Tuning a nanobody against a winged helix-turn-helix regulator

The starting design is a 115-residue nanobody set against a mostly helical surface of its target, a winged helix-turn-helix transcriptional regulator from Cylindrospermopsis. All structures and outcomes here are computed predictions, not experimental measurements. Residues are numbered sequentially along each chain, not by an antibody scheme.

Target sequence: MPTSLHTTSYLMAQTFHALSDPIRIAVIELLRHRELCVCDLCNALGISQSKLSFHLKILKQTSLVVNRQEGRWIYYSLNLGQFQILEQYLQDIRVNSPVLPLTSFCE

Starting design: EVQLVESGGGLVQTGDSLRLSCAASGSLSYPYSMAWFRQAPGKQRELVARVILDWLTQYADFAKVRFTISRDTAKQTVYLQMSSLRPEDTAVYYCAVFELSRRYWGQGTQVTVSS

Here is the predicted structure of the unmutated complex.
Amino acid sequence: MPTSLHTTSYLMAQTFHALSDPIRIAVIELLRHRELCVCDLCNALGISQSKLSFHLKILKQTSLVVNRQEGRWIYYSLNLGQFQILEQYLQDIRVNSPVLPLTSFCE
Amino acid sequence: EVQLVESGGGLVQTGDSLRLSCAASGSLSYPYSMAWFRQAPGKQRELVARVILDWLTQYADFAKVRFTISRDTAKQTVYLQMSSLRPEDTAVYYCAVFELSRRYWGQGTQVTVSS
Repeated sequence: MPTSLHTTSYLMAQTFHALSDPIRIAVIELLRHRELCVCDLCNALGISQSKLSFHLKILKQTSLVVNRQEGRWIYYSLNLGQFQILEQYLQDIRVNSPVLPLTSFCE
Repeated sequence: EVQLVESGGGLVQTGDSLRLSCAASGSLSYPYSMAWFRQAPGKQRELVARVILDWLTQYADFAKVRFTISRDTAKQTVYLQMSSLRPEDTAVYYCAVFELSRRYWGQGTQVTVSS
């Protein structure tokens, strides 16, 4: 595993930004149960297709969701691998940060 | 097979408060969302507020300050607390439930606000 967090931190910031919206969290919660088409997501959320498409684009751009086409329908599902990456990032901080006390005073 | 029963409407004066409730009978499959809509005479039905899933609340602009939506998930019930009522709030208020591919509506409860 890389020991540096600074080059991956921009990628993580984009991904956490994608998660920081209540509608996008609701989309993720809906997709926990099964893959869903855009129509199903719109109905469950009670929002327009254009508003949903904006949110799905953000989630897809950060690989939190994937889609597949079957006929004329587009289905979305969670990308659990991306969630594993987020989990590992947070776990590394929790487990491997020494959080040493200050040994010199600040100016 | 799901039925929605609204209650709590009535005639009130400007500045009064009312609490509407709507209980769903029958089996709803999680995830589902509950909402209040209203329709004044000669106007289109408009959203007042919704609770998406168990927790995400959204309000129409006119309702943001004066109205509060809440739900009791165990009772399959949604509430609308309306405060500082105005004559323009006069309408039939409808409960709605959004289940994935289905949408259910109540028969409505009349709210009339006199000046």

The binder's CDR2 loop supplies much of the nonpolar contact. Its Trp55 lies across target Pro22, Ile25, Ala26 and Glu29, and hydrogen bonds to the glutamate. Nearby, binder Leu53 rests on target Ala26, Glu29 and Leu30, binder Leu56 on target Pro22 and Ile23, and binder Ile52 on target Leu45. Binder Ser33 and Arg50 hydrogen bond to the target backbone at Ala44 and Gly46, respectively. In CDR1, Tyr30 and Pro31 meet target His33, while Leu100 of CDR3 touches target Leu36 and bonds through its backbone to target Asn43. Each new design is made from and compared with the best so far, called the parent.

For Leu56Ile, the model predicts impaired binding to the target. The parent's leucine contacts target Pro22 and Ile23, whereas the variant cannot be placed reliably. Isoleucine branches next to the backbone and may fit this spot less well, but there are no new contacts to confirm that.

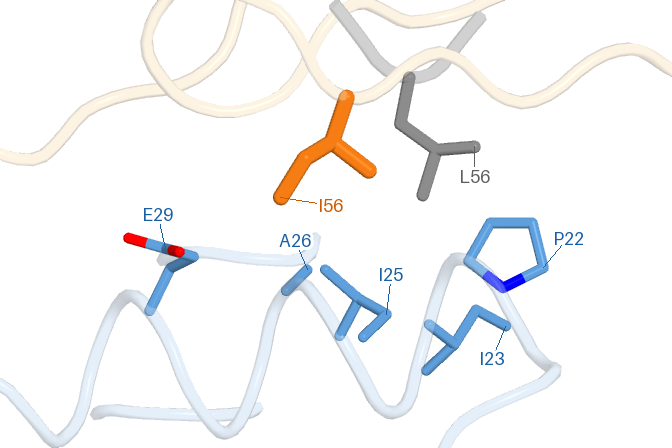
Binder mutation Leu56Ile near target Pro22 and Ile23, with the old side chain in gray, the new one in orange and target residues in blue. The close-ups each come from a single predicted structure, whose polar contacts are dashed; the text follows the consensus of the predictions, so the two can differ.

In terms of predicted binding, Tyr32Asp makes the binder superior to the parent. The tyrosine has no consistent partner, but the aspartate sits against target Leu30 and Ala44. Binder Gln58 gains a hydrogen bond to the backbone of target Leu45, binder Leu100 trades target Leu36 for Arg34, and binder Pro31 leaves target Leu30. A smaller side chain may let the loops settle differently, and its negative charge may suit the nearby target Arg34. This design becomes the parent.

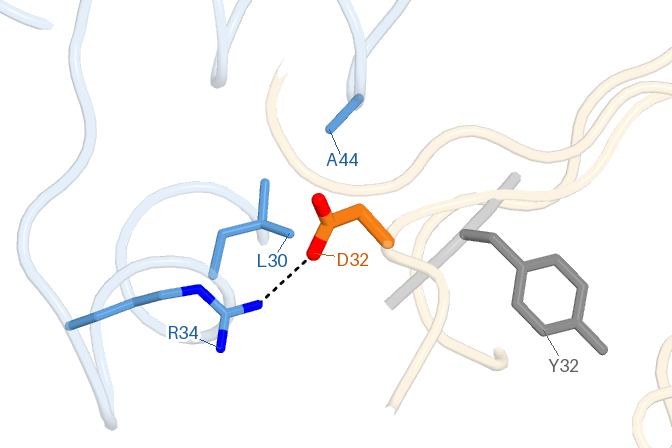
Binder mutation Tyr32Asp with target Leu30, Arg34 and Ala44.

The variant Ser33Thr+Leu56Val shows a large loss of predicted affinity. In the parent, Ser33 bonds to the backbone of target Ala44 and binder Leu56 touches target Pro22; the variant has no dependable binding geometry. Both mutations introduce a branch beside the backbone, which could disturb the fit, but their effects cannot be separated.

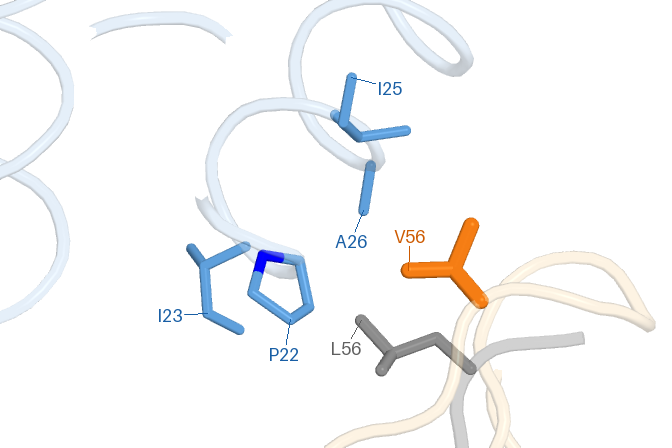
Binder mutation Leu56Val with target Pro22, Ile23, Ile25 and Ala26.

The expected consequence of Ile52Ala is weakened binding. Isoleucine leans on target Leu45, while alanine only grazes target Ala44 and Leu45, and binder Leu56 loses its contact with target Pro22. A lone methyl group is probably too small to fill this space.

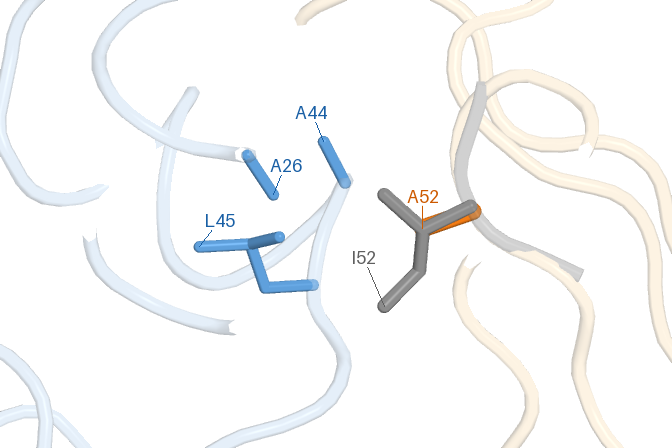
Binder mutation Ile52Ala with target Ala26, Ala44 and Leu45.

The Tyr30Arg+Ile52Leu variant is predicted to bind far less tightly than the parent. The parent's Tyr30 merely brushes target Arg34 and its Ile52 contacts target Leu45, but no trustworthy arrangement emerges for the variant. Repulsion between the new arginine and target Arg34 is plausible, as is a poor fit of the differently shaped leucine. Either or both could be responsible.

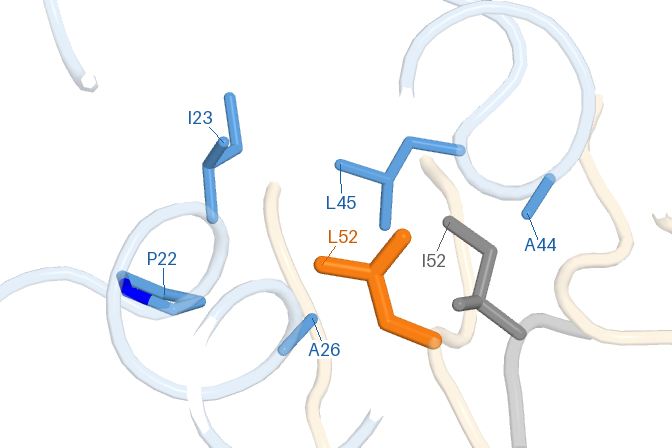
Binder mutation Ile52Leu with target Ala26, Ala44, Leu45 and neighboring residues.

For Ser33Asp, the model predicts severely impaired binding. The serine hydrogen bonds to the backbone of target Ala44, and with aspartate the binder's placement becomes uncertain. A hydroxyl can donate a hydrogen bond to a backbone carbonyl, whereas a carboxylate cannot and is costly to bury, which may explain the loss.

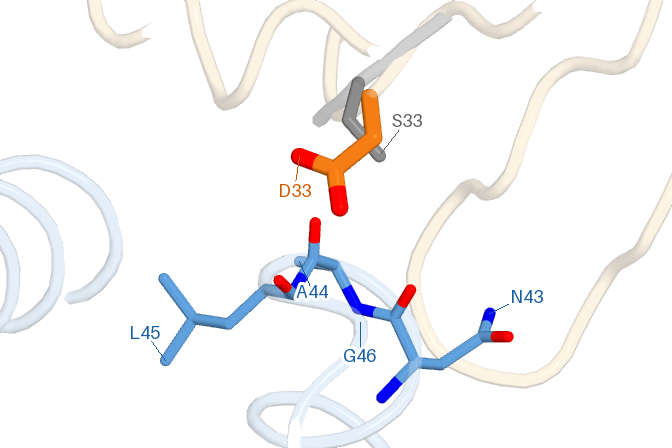
Binder mutation Ser33Asp, overlaid on the parent's pose, with target Asn43 through Gly46.

In modelled binding, Arg50Leu leaves the binder inferior to the parent. In the current parent, the arginine bonds to the backbone of target Asn43 and lies against target Gly46. Leucine finds target Leu45, and binder Leu56 picks up target Ile23. However, the backbones of binder Leu100 and Arg102 lose their bonds to target Asn43, as does that of binder Ser101 to target Asp40. The added nonpolar contact apparently does not repay the lost polar network.

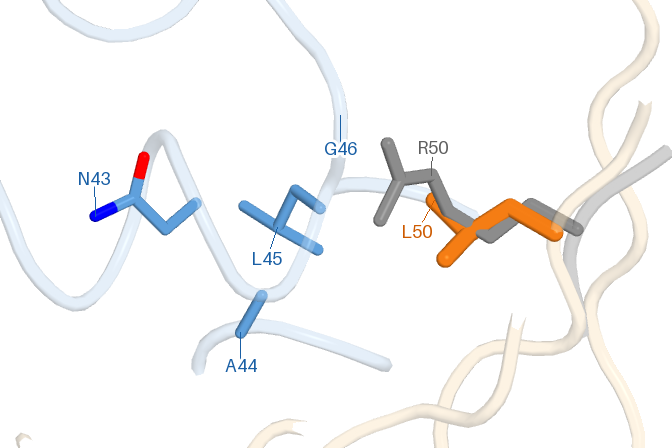
Binder mutation Arg50Leu with target Asn43, Ala44, Leu45 and Gly46.

The variant Phe98Met shows a loss of predicted affinity. Both side chains touch target Asn43, but binder Arg103 loses its hydrogen bond to that residue and binder Arg50 no longer rests on target Gly46. The phenyl ring may position its neighbors in a way that flexible methionine does not.

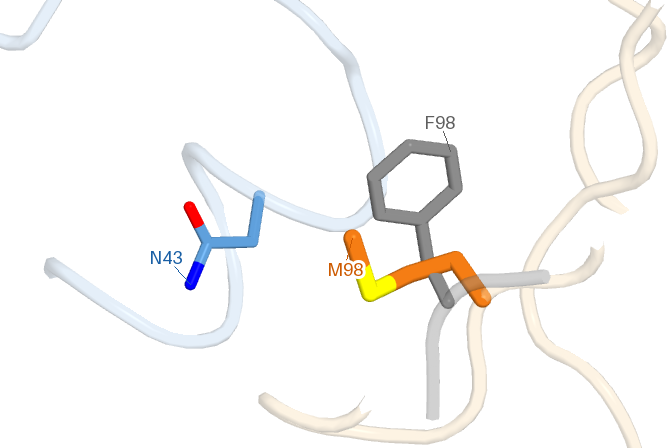
Binder mutation Phe98Met beside target Asn43.

The computed consequence of Leu56Phe is roughly preserved binding. Phenylalanine keeps the contact with target Pro22 and adds target Ile23, while binder Arg50 gives up its packing against target Gly46. These changes may offset each other, and the parent keeps Leu56. Since phenylalanine is tolerated and isoleucine is not, branching near the backbone seems more troublesome here than bulk.

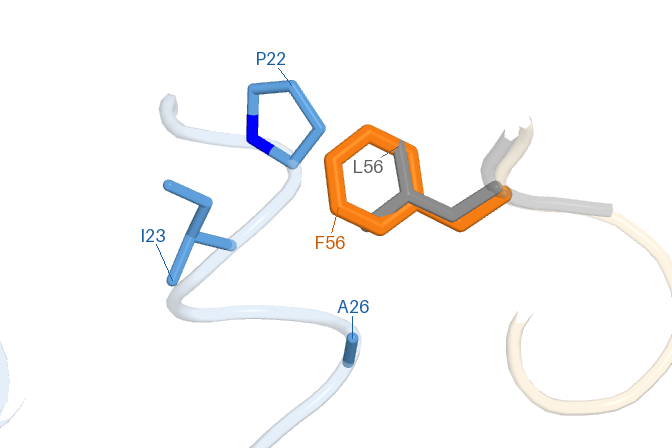
Binder mutation Leu56Phe with target Pro22, Ile23 and Ala26.

The Ile52Val variant is predicted to bind more tightly than the parent. Valine meets target Leu45 just as isoleucine does, so the contacts do not explain the gain. One reading is that the space is snug, and valine relieves crowding while keeping the bulk that alanine lacks. Ile52Val joins Tyr32Asp in the new parent.

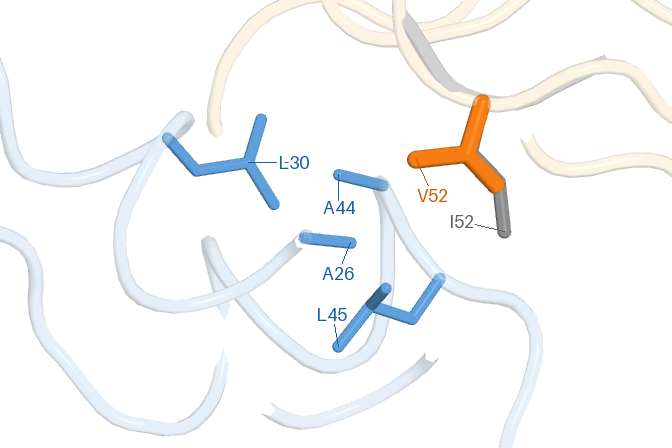
Binder mutation Ile52Val with target Ala26, Leu30, Ala44 and Leu45.

For Arg102Lys, the model predicts essentially unaltered binding. Either residue bonds to target Asn43 through its own backbone, so exchanging one long, positive side chain for another probably matters little. The parent keeps its arginine.

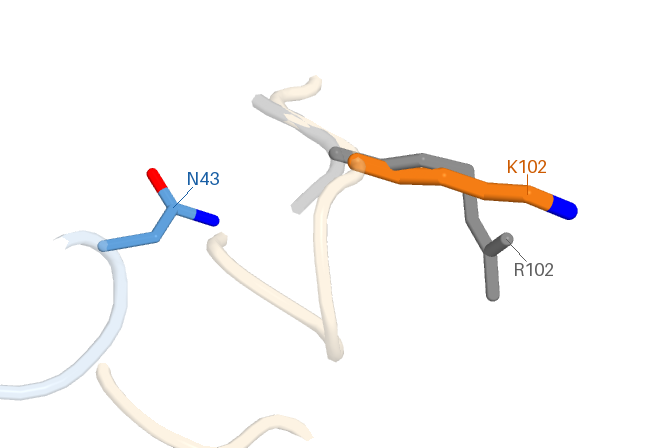
Binder mutation Arg102Lys beside target Asn43.

In terms of expected binding, Phe98Ile+Ser101Gly makes the binder inferior to the parent. Isoleucine retains the contact with target Asn43. The serine, however, bonds to target Asp40 through both backbone and side chain, while glycine only skims target Asp40 and Asn43. Binder Leu100, Arg102 and Arg103 also lose their bonds to target Asn43. A more flexible loop, the missing hydroxyl or the missing ring could each loosen CDR3, and this design cannot distinguish among them.

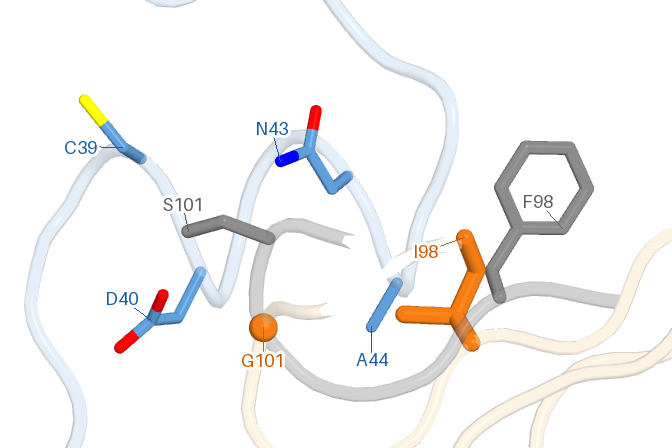
Binder mutations Phe98Ile+Ser101Gly with target Cys39, Asp40, Asn43 and Ala44.

The variant Val52Pro shows a steep loss of predicted affinity. Valine sits against target Leu45, but the proline variant finds no convincing position on the target. Proline is similar in size, so the likelier cause is that its constrained backbone, which lacks an amide hydrogen, distorts CDR2.

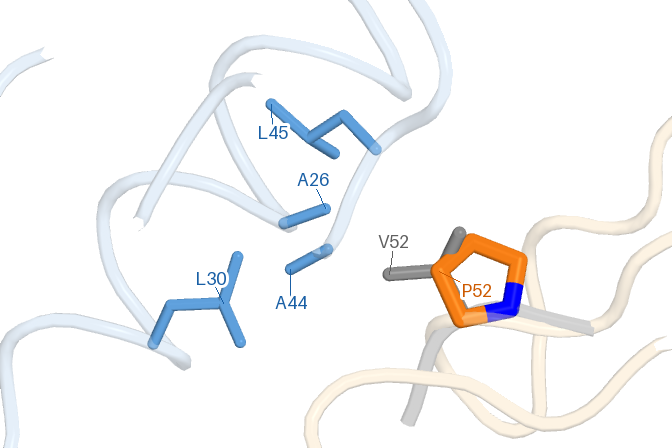
Binder mutation Val52Pro, overlaid on the parent's pose, with target Ala26, Leu30, Ala44 and Leu45.

The predicted consequence of Trp55Lys is greatly weakened binding. Tryptophan spans target Pro22, Ile25, Ala26 and Glu29. Of these, lysine keeps only Glu29, forming a salt bridge while approaching the like charge of target Arg32. The loop's other contacts shift: binder Leu56 moves from target Pro22 to Ile25 and Ala26, binder Leu53 loses target Ala26, and binder Val52 gains target Leu30. Binder Arg50 also comes off target Gly46. A salt bridge seems a poor substitute for a broad ring covering the helix.

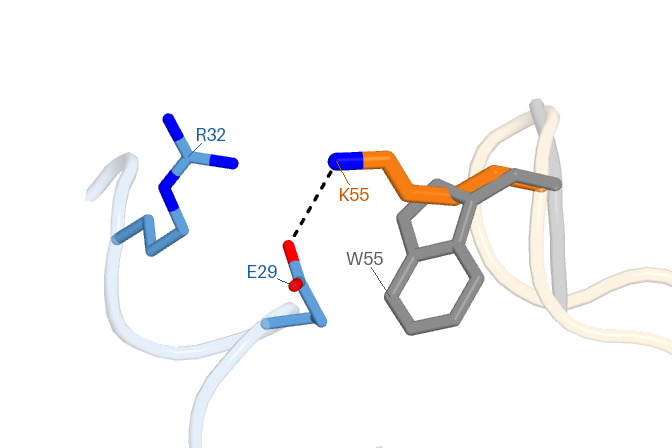
Binder mutation Trp55Lys, with the parent overlaid on the variant's pose, beside target Glu29 and Arg32.

The Phe98Trp variant is expected to bind less tightly than the parent. Tryptophan still contacts target Asn43, but binder Asp32 loses target Ala44, and the backbone bonds from binder Leu100 to target Asn43 and from binder Ser101 to target Asp40 disappear. The larger ring may displace its neighbors. Taken with the methionine result, this suggests that the position needs phenylalanine's particular shape.

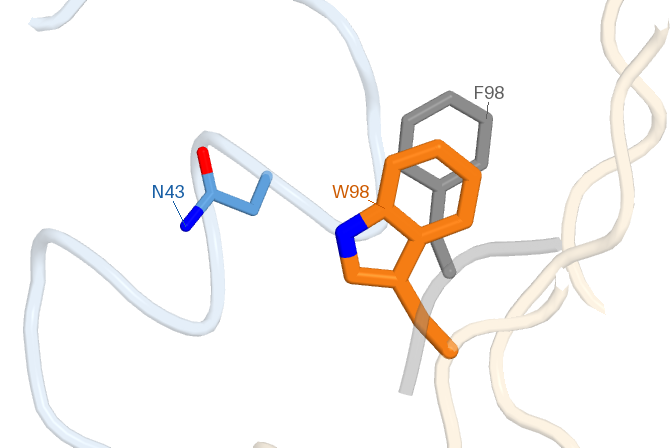
Binder mutation Phe98Trp beside target Asn43.

For Tyr30Asn+Gln58Arg, the model predicts improved binding. Neither residue at binder position 30 makes a lasting target contact. At binder position 58, glutamine bonds to the backbone of target Leu45, while arginine bonds to that of both Leu45 and Gly46, despite lying near the positive target Lys51. The added bond is a plausible source of the gain, but neither mutation is tested alone. Both are carried forward.

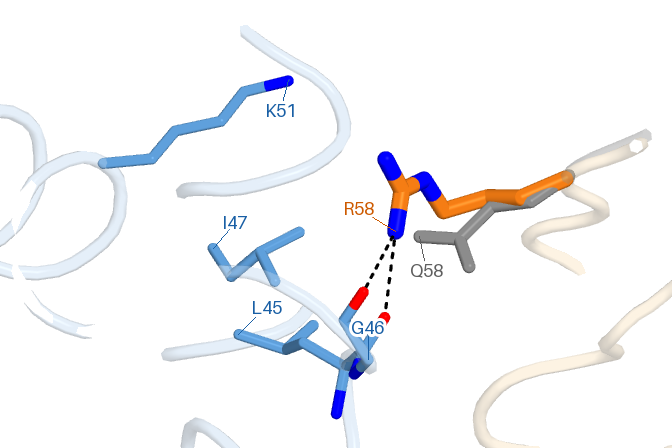
Binder mutation Gln58Arg with target Leu45, Gly46, Ile47 and Lys51.

The best design overall is therefore Tyr30Asn+Tyr32Asp+Ile52Val+Gln58Arg, which is predicted to bind far better than the starting design. Its interface is modelled with moderate confidence and includes a salt bridge between binder Asp32 and target Arg34.

Final design: EVQLVESGGGLVQTGDSLRLSCAASGSLSNPDSMAWFRQAPGKQRELVARVVLDWLTRYADFAKVRFTISRDTAKQTVYLQMSSLRPEDTAVYYCAVFELSRRYWGQGTQVTVSS

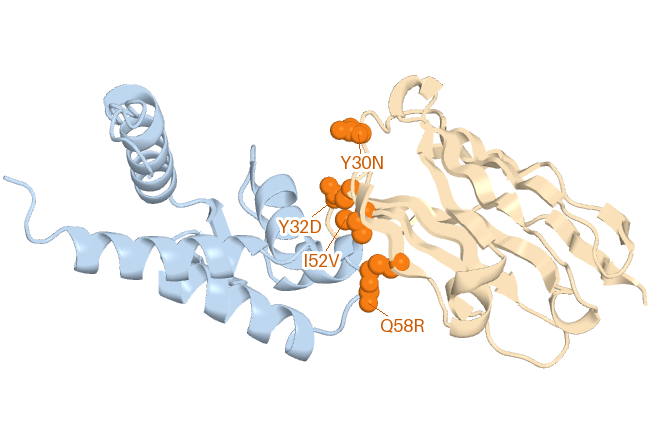
The whole final complex, with the target in pale blue, the binder in pale orange and the side chains that differ from the start as orange spheres.

Against this target, the predictions favor a binder that combines well-fitted nonpolar side chains with a network of hydrogen bonds. The target helix from Pro22 to Leu30 is best covered by a broad aromatic ring at binder position 55, flanked by leucine or phenylalanine at 56 and by Leu53, which is never varied. Target Leu45 is best met by a compact valine at binder position 52. Aspartate is preferred to tyrosine at binder position 32, close to target Arg34.

Along the target stretch from Asp40 to Gly46, the predictions favor a small hydroxyl at binder position 33 and long hydrogen bond donors at 50 and probably 58, all directed at the target backbone. In CDR3, they favor Phe98 and an intact set of bonds from residues 100 to 103 to target Asp40 and Asn43, with either arginine or lysine at binder position 102. On the binder, they argue against lysine at 55, aspartate at 33, leucine at 50, alanine or proline at 52, branching next to the backbone at 56, and a larger or more flexible side chain at 98.